# Tuning an antibody against ribosomal protein uL23

The target, large ribosomal subunit protein uL23 from Acidobacteriota: MTKIFDVIRKPLLTEKGQILREKNIQVFEVATWATKHQIKEAVELLLQSKVKAIRTVRIPSRTKRLGRFVGTSNPRKKAYVELAEGAPASE

The starting antibody Fv: VH: QVQLVQSGAEVKKPGASVKVSCKAFGYTFTNYMIHWVRQAPGQGLEWVGWIIPNNGETNYAQKFQGRVTMTRDTSISTAYMELSRLRSDDTAVYYCARAAITELLMDIWGQGTMVTVSS VL: DIQMTQSPSSVSASVGDRVTIACRASESDDLDINWYQQRPGKAPQLLIYANSILQSGVPSRFSGSGSGTDFTLTINSLQPEDFATYYCQQSWFRGATFGGGTKLEIK

Predicted complex (target, then binder):
Amino acid sequence: MTKIFDVIRKPLLTEKGQILREKNIQVFEVATWATKHQIKEAVELLLQSKVKAIRTVRIPSRTKRLGRFVGTSNPRKKAYVELAEGAPASE
Amino acid sequence: QVQLVQSGAEVKKPGASVKVSCKAFGYTFTNYMIHWVRQAPGQGLEWVGWIIPNNGETNYAQKFQGRVTMTRDTSISTAYMELSRLRSDDTAVYYCARAAITELLMDIWGQGTMVTVSS
Amino acid sequence: DIQMTQSPSSVSASVGDRVTIACRASESDDLDINWYQQRPGKAPQLLIYANSILQSGVPSRFSGSGSGTDFTLTINSLQPEDFATYYCQQSWFRGATFGGGTKLEIK
């Protein structure tokens, strides 16, 4: 069983993300190797809510300087998770 | 009114344990994580760990792994932090703070519990 | 682990001044930074989340900006009630990291 927090790294909160949350869509950064099935399983356990749909977007690596060496940033993955009954509004 | 109310100040000797409580009012306890954050006198904020009340899962900062245990009792909307094998540098104010699981924002904090560890 | 470094550690300013506090992350990962205010003897309070979004009830004289590894909190037209310590913070499900704090003293 994949641990929830190996799959889901953090929620993503932007002004656009706030609009999506009003439409019952939660946005998370997830592990790049995570499949939609693993994300669905993890989110349903985390929020104890049923997932209606998942969309994922890969954010490719970016080149960056690390002192006198050139390296790359880690690639990232976003998940847009539509809940059947939504997470409760902030109280 | 949404609030977190913590147990009273504690004075302990080195080697003892302390258990601090954090009771939630005015919101659905199981929808929010509870973080524990401490602050030694004159120092900054230091994250200790969190608990997810709906399933009891915890995550502790590496520094406290093996010495801290976080629990909850959902029937009374209360979270607990127990720190064992106390030493003088554990003297601090210990705060609980809630964060919505979907946001991880510590928006409501308890009043803090002073734990003093002295010979 | 991501380390958060704040500067300056303290600043002295007058009512009406503009104050800027900096926060730097040890790694660039397009972090979203939260800012907290702590008045003497009180628990911290959330001011800003997601780098720049004001928490409900926070005056518009507070603003946040930044991306990558460099973030700032700005207080325009400093008021007497802004005398406090300010902390930046990054969090994810596996943990949270606070900056060392910046104490704002009003002359």

The site combined a hydrophobic patch (Phe5, Ile8, Pro11, Phe28, Leu46), charged residues such as Arg9, Lys10 and Glu29, and a tail ending in Glu91. Antibody residues carry H: or L: for the heavy or light chain, target residues have no prefix, and numbering is sequential along each chain.

All structures and binding outcomes here were computed, and none was measured. In each trial, a script mutated the best design so far, called the parent.

## The tail and the charged rim

Trial 1 combined H:G26R and H:R98N. H:Gly26 had grazed Glu91, and H:Arg98 had hydrogen-bonded to its backbone. With both mutations in the sequence, predicted affinity was lower. Neither new residue held a steady contact, and H:Tyr27 and H:Thr28 also let go of Glu91, so a loosened tail was the likely cost.

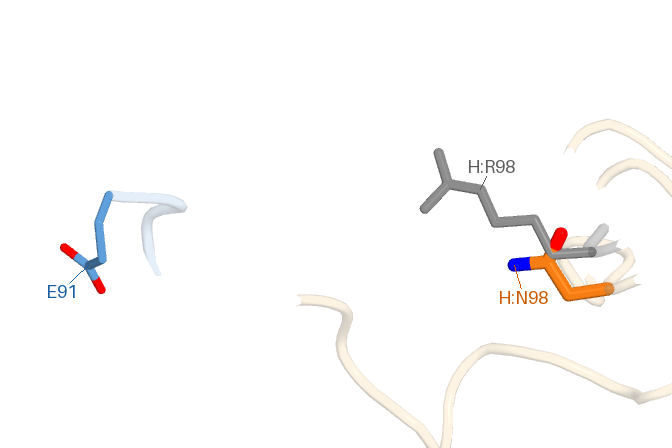
H:R98N beside Glu91, with the old side chain gray, the new one orange and the target blue. Dashes in these pictures mark polar contacts in a single prediction; some don't hold up in repeat predictions, and the text doesn't count them.

Trial 2 paired H:E103Q with L:W92L. H:Glu103 had touched Leu13 and formed a salt bridge with Arg21, while L:Trp92 lay against Lys10. The pair improved predicted affinity and was carried forward. H:Gln103 kept only Leu13, L:Leu92 reached both Arg9 and Lys10, and L:Asp32 gained a salt bridge to Lys10. The smaller leucine may have let the light chain settle against this basic stretch, though neither mutation was tested alone.

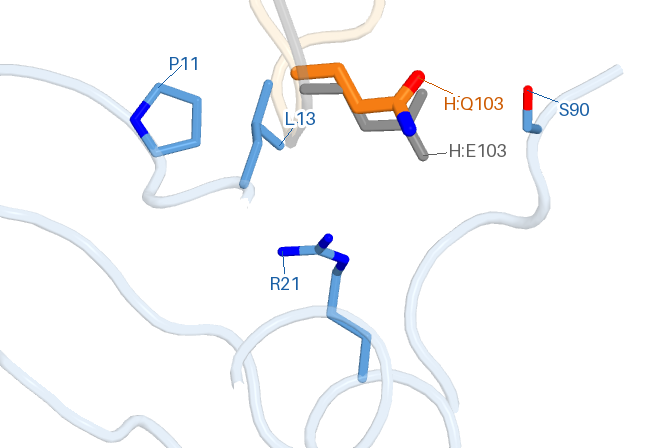
H:E103Q among Pro11, Leu13, Arg21 and Ser90.

Trial 3 made H:N54G and L:D30N. H:Asn54 had rested on Gln48. L:Asp30 had a backbone hydrogen bond to Lys10 and lay against Arg76, near the like-charged Glu29. Versus the parent, this variant was predicted to be the stronger binder, and it became the new parent. H:Gly54 only brushed Gln48, while L:Asn30 added hydrogen bonds to Glu29 and Arg76. An amide can donate hydrogen bonds where a carboxylate cannot, but the glycine could also have supplied the gain.

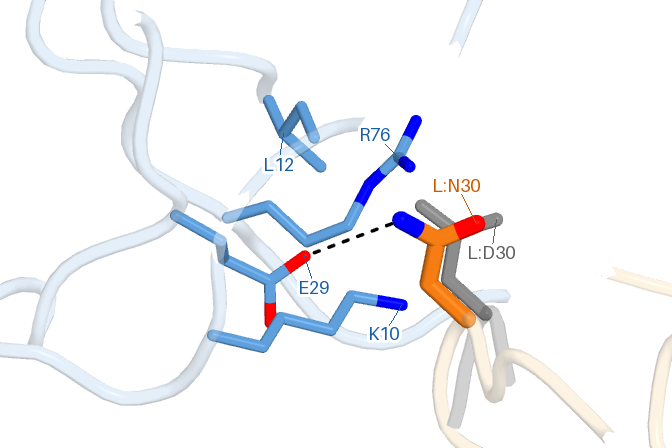
L:D30N with Lys10, Leu12, Glu29 and Arg76.

## Around Phe5 and Leu46

Trial 4 introduced L:L31I and L:R94S. L:Leu31 had skimmed Lys10, and L:Arg94 had leaned on Phe5 while forming a salt bridge with Asp6. The computed effect on binding was about neutral, so the parent stayed. L:Ile31 remained marginal, and L:Ser94 gave up the bridge and most of the contact with Phe5. That bridge was apparently dispensable.

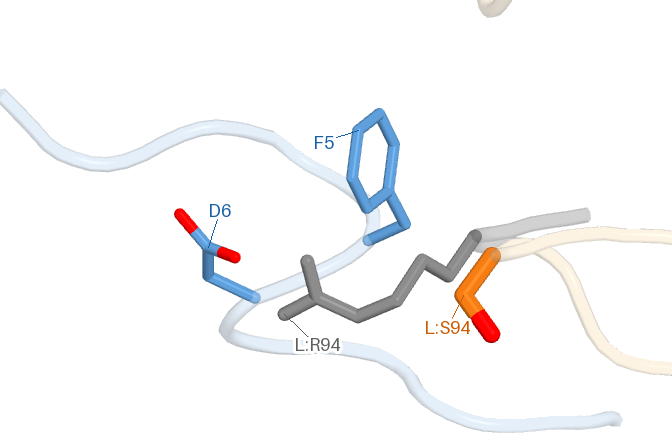
L:R94S next to Phe5 and Asp6.

Trial 5 tried H:I101L and L:L92V, where H:Ile101 had touched Leu46 and Leu47, and L:Leu92 had touched Lys10. In the model, these made for an essentially unchanged binder. H:Leu101 kept only Leu47, while L:Val92 met Arg9 and Lys10. Gains and losses among the neighbors may have balanced out.

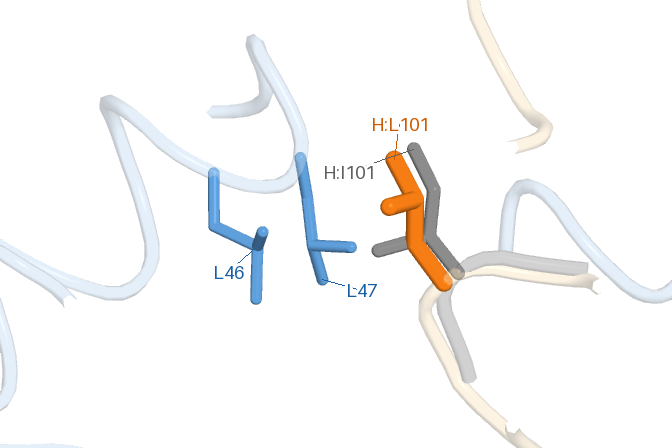
H:I101L beside Leu46 and Leu47.

Trial 6 brought H:Y32M and H:W50V. H:Tyr32 had hydrogen-bonded to the Glu91 backbone, and H:Trp50 had sat against Phe5. With these mutations, affinity was expected to decrease. H:Val50 still reached Phe5, but H:Met32 had no steady partner, and hydrogen bonds elsewhere to Leu45 and Arg76 disappeared. Losing the tyrosine hydroxyl plausibly contributed.

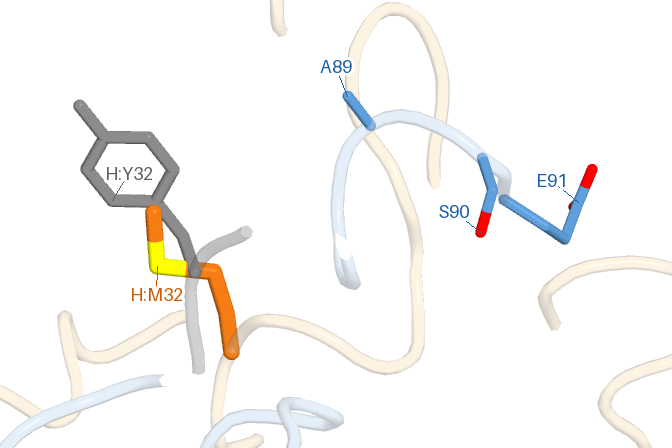
H:Y32M near Ala89, Ser90 and Glu91.

## The first loop of each chain

Trial 7 combined H:N59W and L:N30E. H:Asn59 had touched Phe5, and L:Asn30 had hydrogen-bonded to Lys10, Glu29 and Arg76. Once both were in place, predicted affinity was about the same. H:Trp59 stayed on Phe5, while L:Glu30 kept the backbone bond to Lys10 but lost the others. An acid was therefore tolerable here, unless the tryptophan masked its cost, which cautions against explaining trial 3 by charge alone.

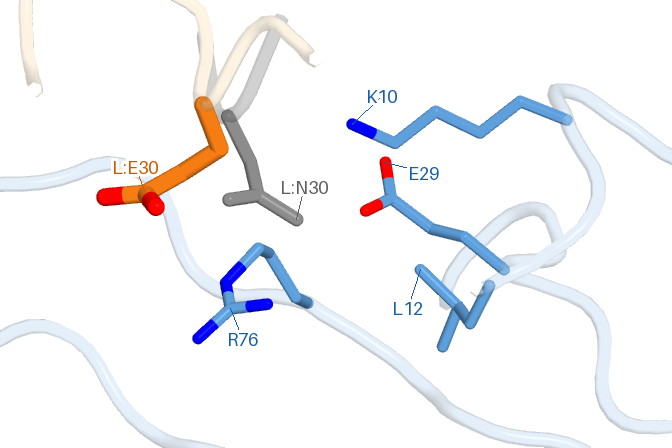
L:N30E with Lys10, Leu12, Glu29 and Arg76.

Trial 8 made L:S28R and L:D29G. L:Ser28 had a backbone hydrogen bond to Asn74, and L:Asp29 a salt bridge with Arg9. The pair left modelled affinity roughly as it was. L:Arg28 hardly reached Asn74 and L:Gly29 held no steady contact, suggesting that these polar links added little.

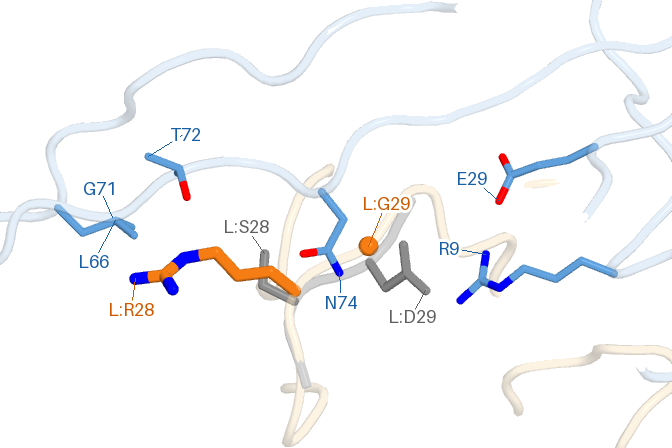
L:D29G and L:S28R, with target residues including Arg9, Glu29 and Asn74.

Trial 9 paired H:T28Y with H:Y32H, replacing residues that had both hydrogen-bonded to Glu91. Compared with the parent, the variant was predicted to be the weaker binder. H:Tyr28 only grazed Glu91, and H:His32 lay against Ser90 instead. Both can form hydrogen bonds, but their reach and geometry probably did not suit the tail.

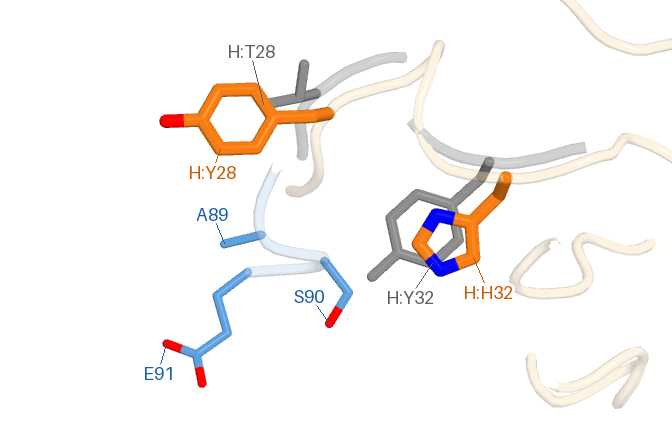
H:Y32H and H:T28Y along Ala89, Ser90 and Glu91.

## The second and third heavy-chain loops

Trial 10 introduced H:W50I and H:G54Q. H:Trp50 had contacted Phe5, and H:Gly54 had just reached Gln48. The predicted effect on binding was roughly neutral. H:Ile50 held on to Phe5, now joined by H:Ile52, and H:Gln54 met Leu45 and Gln48. Lost hydrogen bonds to Leu45 and Arg76 may have offset the extra packing.

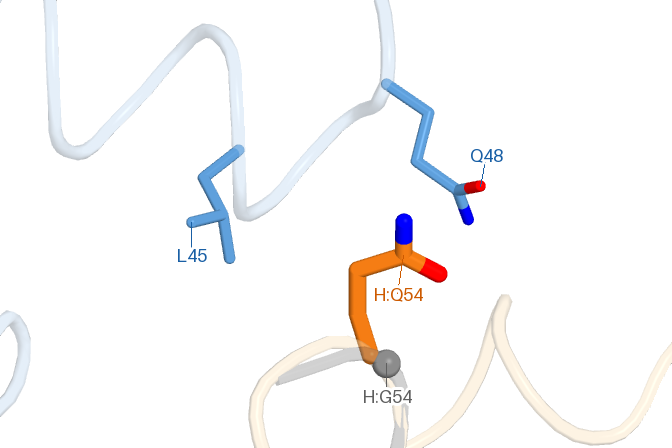
H:G54Q by Leu45 and Gln48, with the parent laid onto the variant's pose.

Trial 11 tried H:Q103V and L:R94I. H:Gln103 had rested on Leu13, while L:Arg94 engaged Phe5 and Asp6. Together they made for a worse binder in the prediction. H:Val103 kept Leu13, L:Ile94 had no steady contact, and L:Asn30 lost its hydrogen bond to Arg76. Since serine had been tolerated in place of L:Arg94, the missing salt bridge was an unlikely sole cause. Branched hydrophobic side chains may have suited one or both positions poorly.

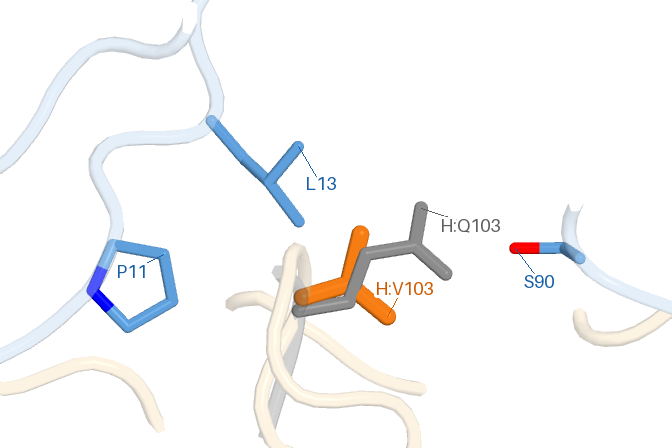
H:Q103V among Pro11, Leu13 and Ser90.

Trial 12 combined H:T58I and H:I101P. H:Thr58 had lacked a steady contact, and H:Ile101 had lain against Leu46 and Leu47. With this pair, affinity was expected to increase, and the variant became the parent. H:Pro101 kept both leucines, H:Ile58 brushed Phe5, and H:Ile52 gained Leu46, although L:Asn30 lost its bond to Arg76. Proline may have stiffened the loop in a useful shape, but the contacts alone did not explain the gain.

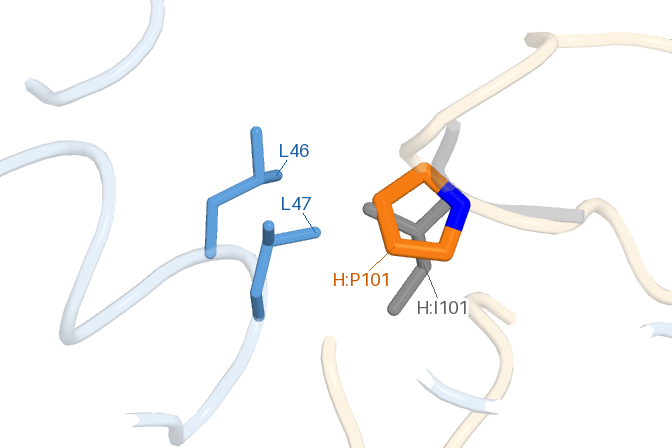
H:I101P beside Leu46 and Leu47.

Trial 13 made H:G54E and L:S28G. H:Gly54 had skimmed Gln48, and L:Ser28 had no steady partner in this parent. With both in the sequence, computed affinity was lower. H:Glu54 settled against Gln48 and L:Gly28 stayed free, while L:Asp29 and L:Leu92 both lost Arg9. Glutamine had been tolerated in place of H:Gly54, so the new charge or a floppier light-chain loop seemed likelier causes than size.

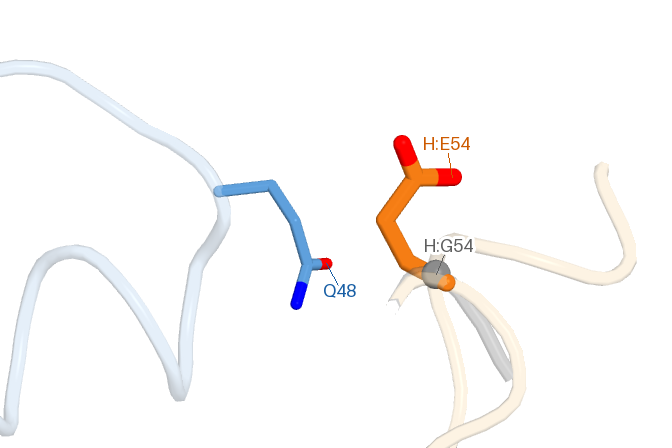
H:G54E next to Gln48.

Trial 14 paired H:Q103R with L:R94S, at the residues touching Leu13 and Phe5, the latter also bridged to Asp6. The mutations left predicted affinity about where it was. H:Arg103 kept Leu13 and L:Ser94 kept Phe5, and the Asp6 bridge again seemed expendable. H:Arg98 also lost its bond to Glu91, so that bond alone probably did not account for trial 1.

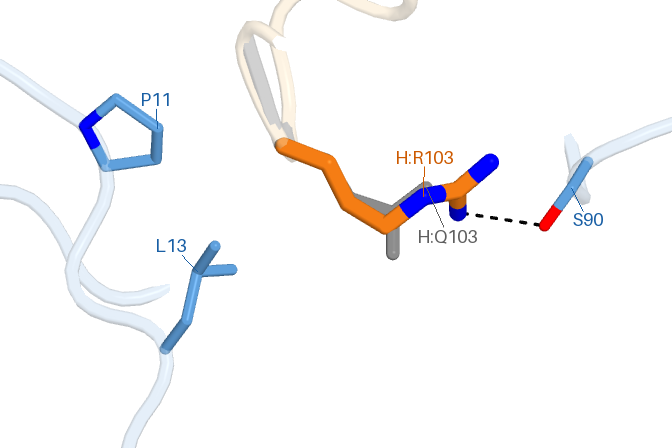
H:Q103R among Pro11, Leu13 and Ser90.

## Between Leu46, Leu13 and the tail

Trial 15 introduced H:N31V and H:M33W. H:Asn31 had rested on Pro88, and H:Met33 had grazed Leu46. Next to the parent, the variant was modelled as the weaker binder. H:Trp33 pressed against Leu46 and hydrogen-bonded to its backbone, but H:Val31 left Pro88, and H:Tyr27 and H:Thr28 lost Glu91. The new contacts apparently could not repay that loss along the tail.

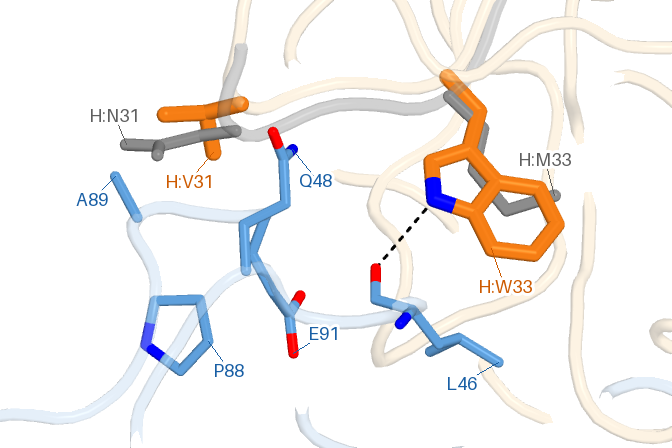
H:N31V and H:M33W with Leu46, Gln48, Pro88, Ala89 and Glu91.

Trial 16 tried H:T102Y and L:A50Y, whose original residues had touched Gln26 and Leu13 respectively. By prediction, these made for a largely unchanged binder. H:Tyr102 switched to Arg21, L:Tyr50 stayed on Leu13, and L:Asp29 lost its salt bridge to Arg9. There seemed to be room for the rings but no net reward.

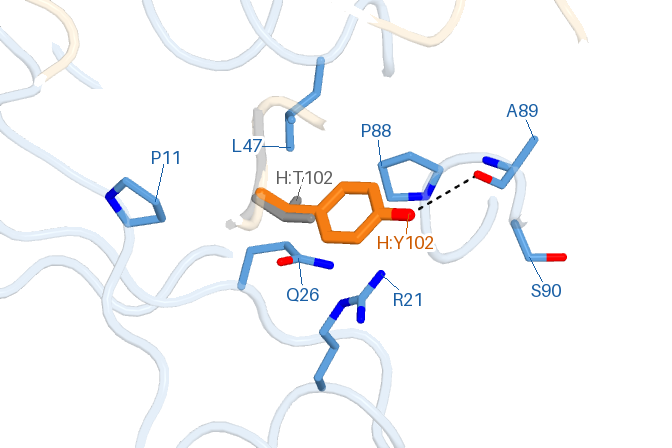
H:T102Y, with target residues including Arg21, Gln26 and Leu47.

## The third light-chain loop

Trial 17 combined H:G26E and L:L92M. H:Gly26 had brushed Glu91, and L:Leu92 had lain along Arg9 and Lys10. With these changes, affinity was expected to stay about level. H:Glu26 remained peripheral and L:Met92 kept only Lys10, suggesting that this light-chain position accepted several aliphatic shapes.

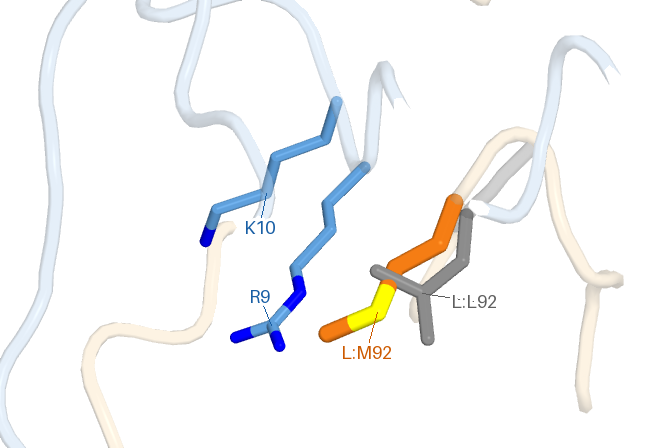
L:L92M beside Arg9 and Lys10.

Trial 18 made L:L92I and L:F93D. L:Leu92 had touched Arg9 and Lys10. L:Phe93 had nestled among Phe5, Ile8, Arg9, Lys10, Pro11, Phe28 and Leu46, its backbone hydrogen-bonded to that of Arg9. The predicted effect on binding was strongly negative, and the antibody could no longer be placed reliably on the target. Valine and methionine had been tolerated in place of L:Leu92, so the likely culprit was the aspartate, which offered a charge to a hydrophobic pocket.

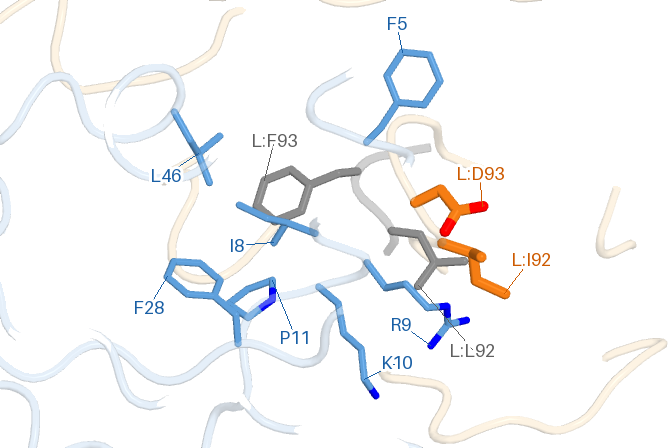
L:F93D and L:L92I laid onto the parent's pose, with Phe5, Ile8, Arg9, Lys10, Pro11, Phe28 and Leu46.

## The whole interface

The best design came from trial 12: VH: QVQLVQSGAEVKKPGASVKVSCKAFGYTFTNYMIHWVRQAPGQGLEWVGWIIPGNGEINYAQKFQGRVTMTRDTSISTAYMELSRLRSDDTAVYYCARAAPTQLLMDIWGQGTMVTVSS VL: DIQMTQSPSSVSASVGDRVTIACRASESDNLDINWYQQRPGKAPQLLIYANSILQSGVPSRFSGSGSGTDFTLTINSLQPEDFATYYCQQSLFRGATFGGGTKLEIK

It carried H:N54G, H:T58I, H:I101P, H:E103Q, L:D30N and L:W92L. Its interface was modelled with confidence, and it was predicted to bind far better than the starting antibody. The mutations arrived in pairs, so their individual shares remained unknown.

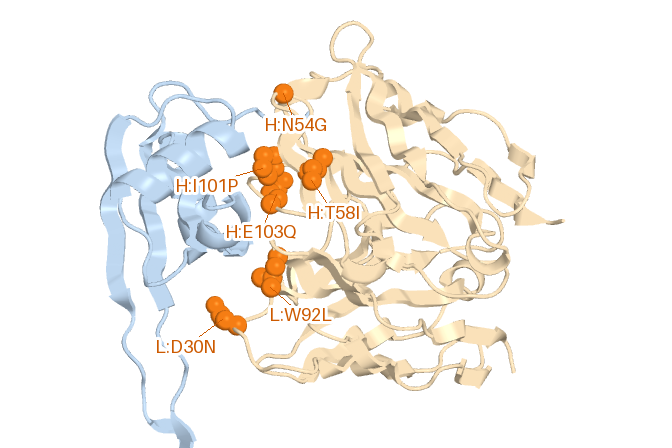
The final complex, with the target pale blue, the antibody pale orange and the mutated side chains as orange spheres.

The predictions favored a binder anchored at both the hydrophobic pocket and the tail. That meant an aromatic ring at L:Phe93, and hydrogen bonds to Glu91 from H:Thr28 and H:Tyr32, supported by H:Tyr27 and H:Arg98. Around these anchors, they favored compact hydrophobic contact with Leu46 and Leu47, as from H:Pro101, and a medium aliphatic residue such as L:Leu92 along Lys10. Neutral amides at H:Gln103 and L:Asn30 accompanied gains, though neither seemed essential.

The changes to avoid were a charge in the pocket and anything that pulled H:Thr28 or H:Tyr32 off the tail, with more tentative warnings against an acid replacing H:Gly54 and branched hydrophobic residues replacing H:Gln103 and L:Arg94 together. Extra aromatic bulk brought no predicted gain, and the salt bridges to Asp6 and Arg9 could each be given up at little predicted cost.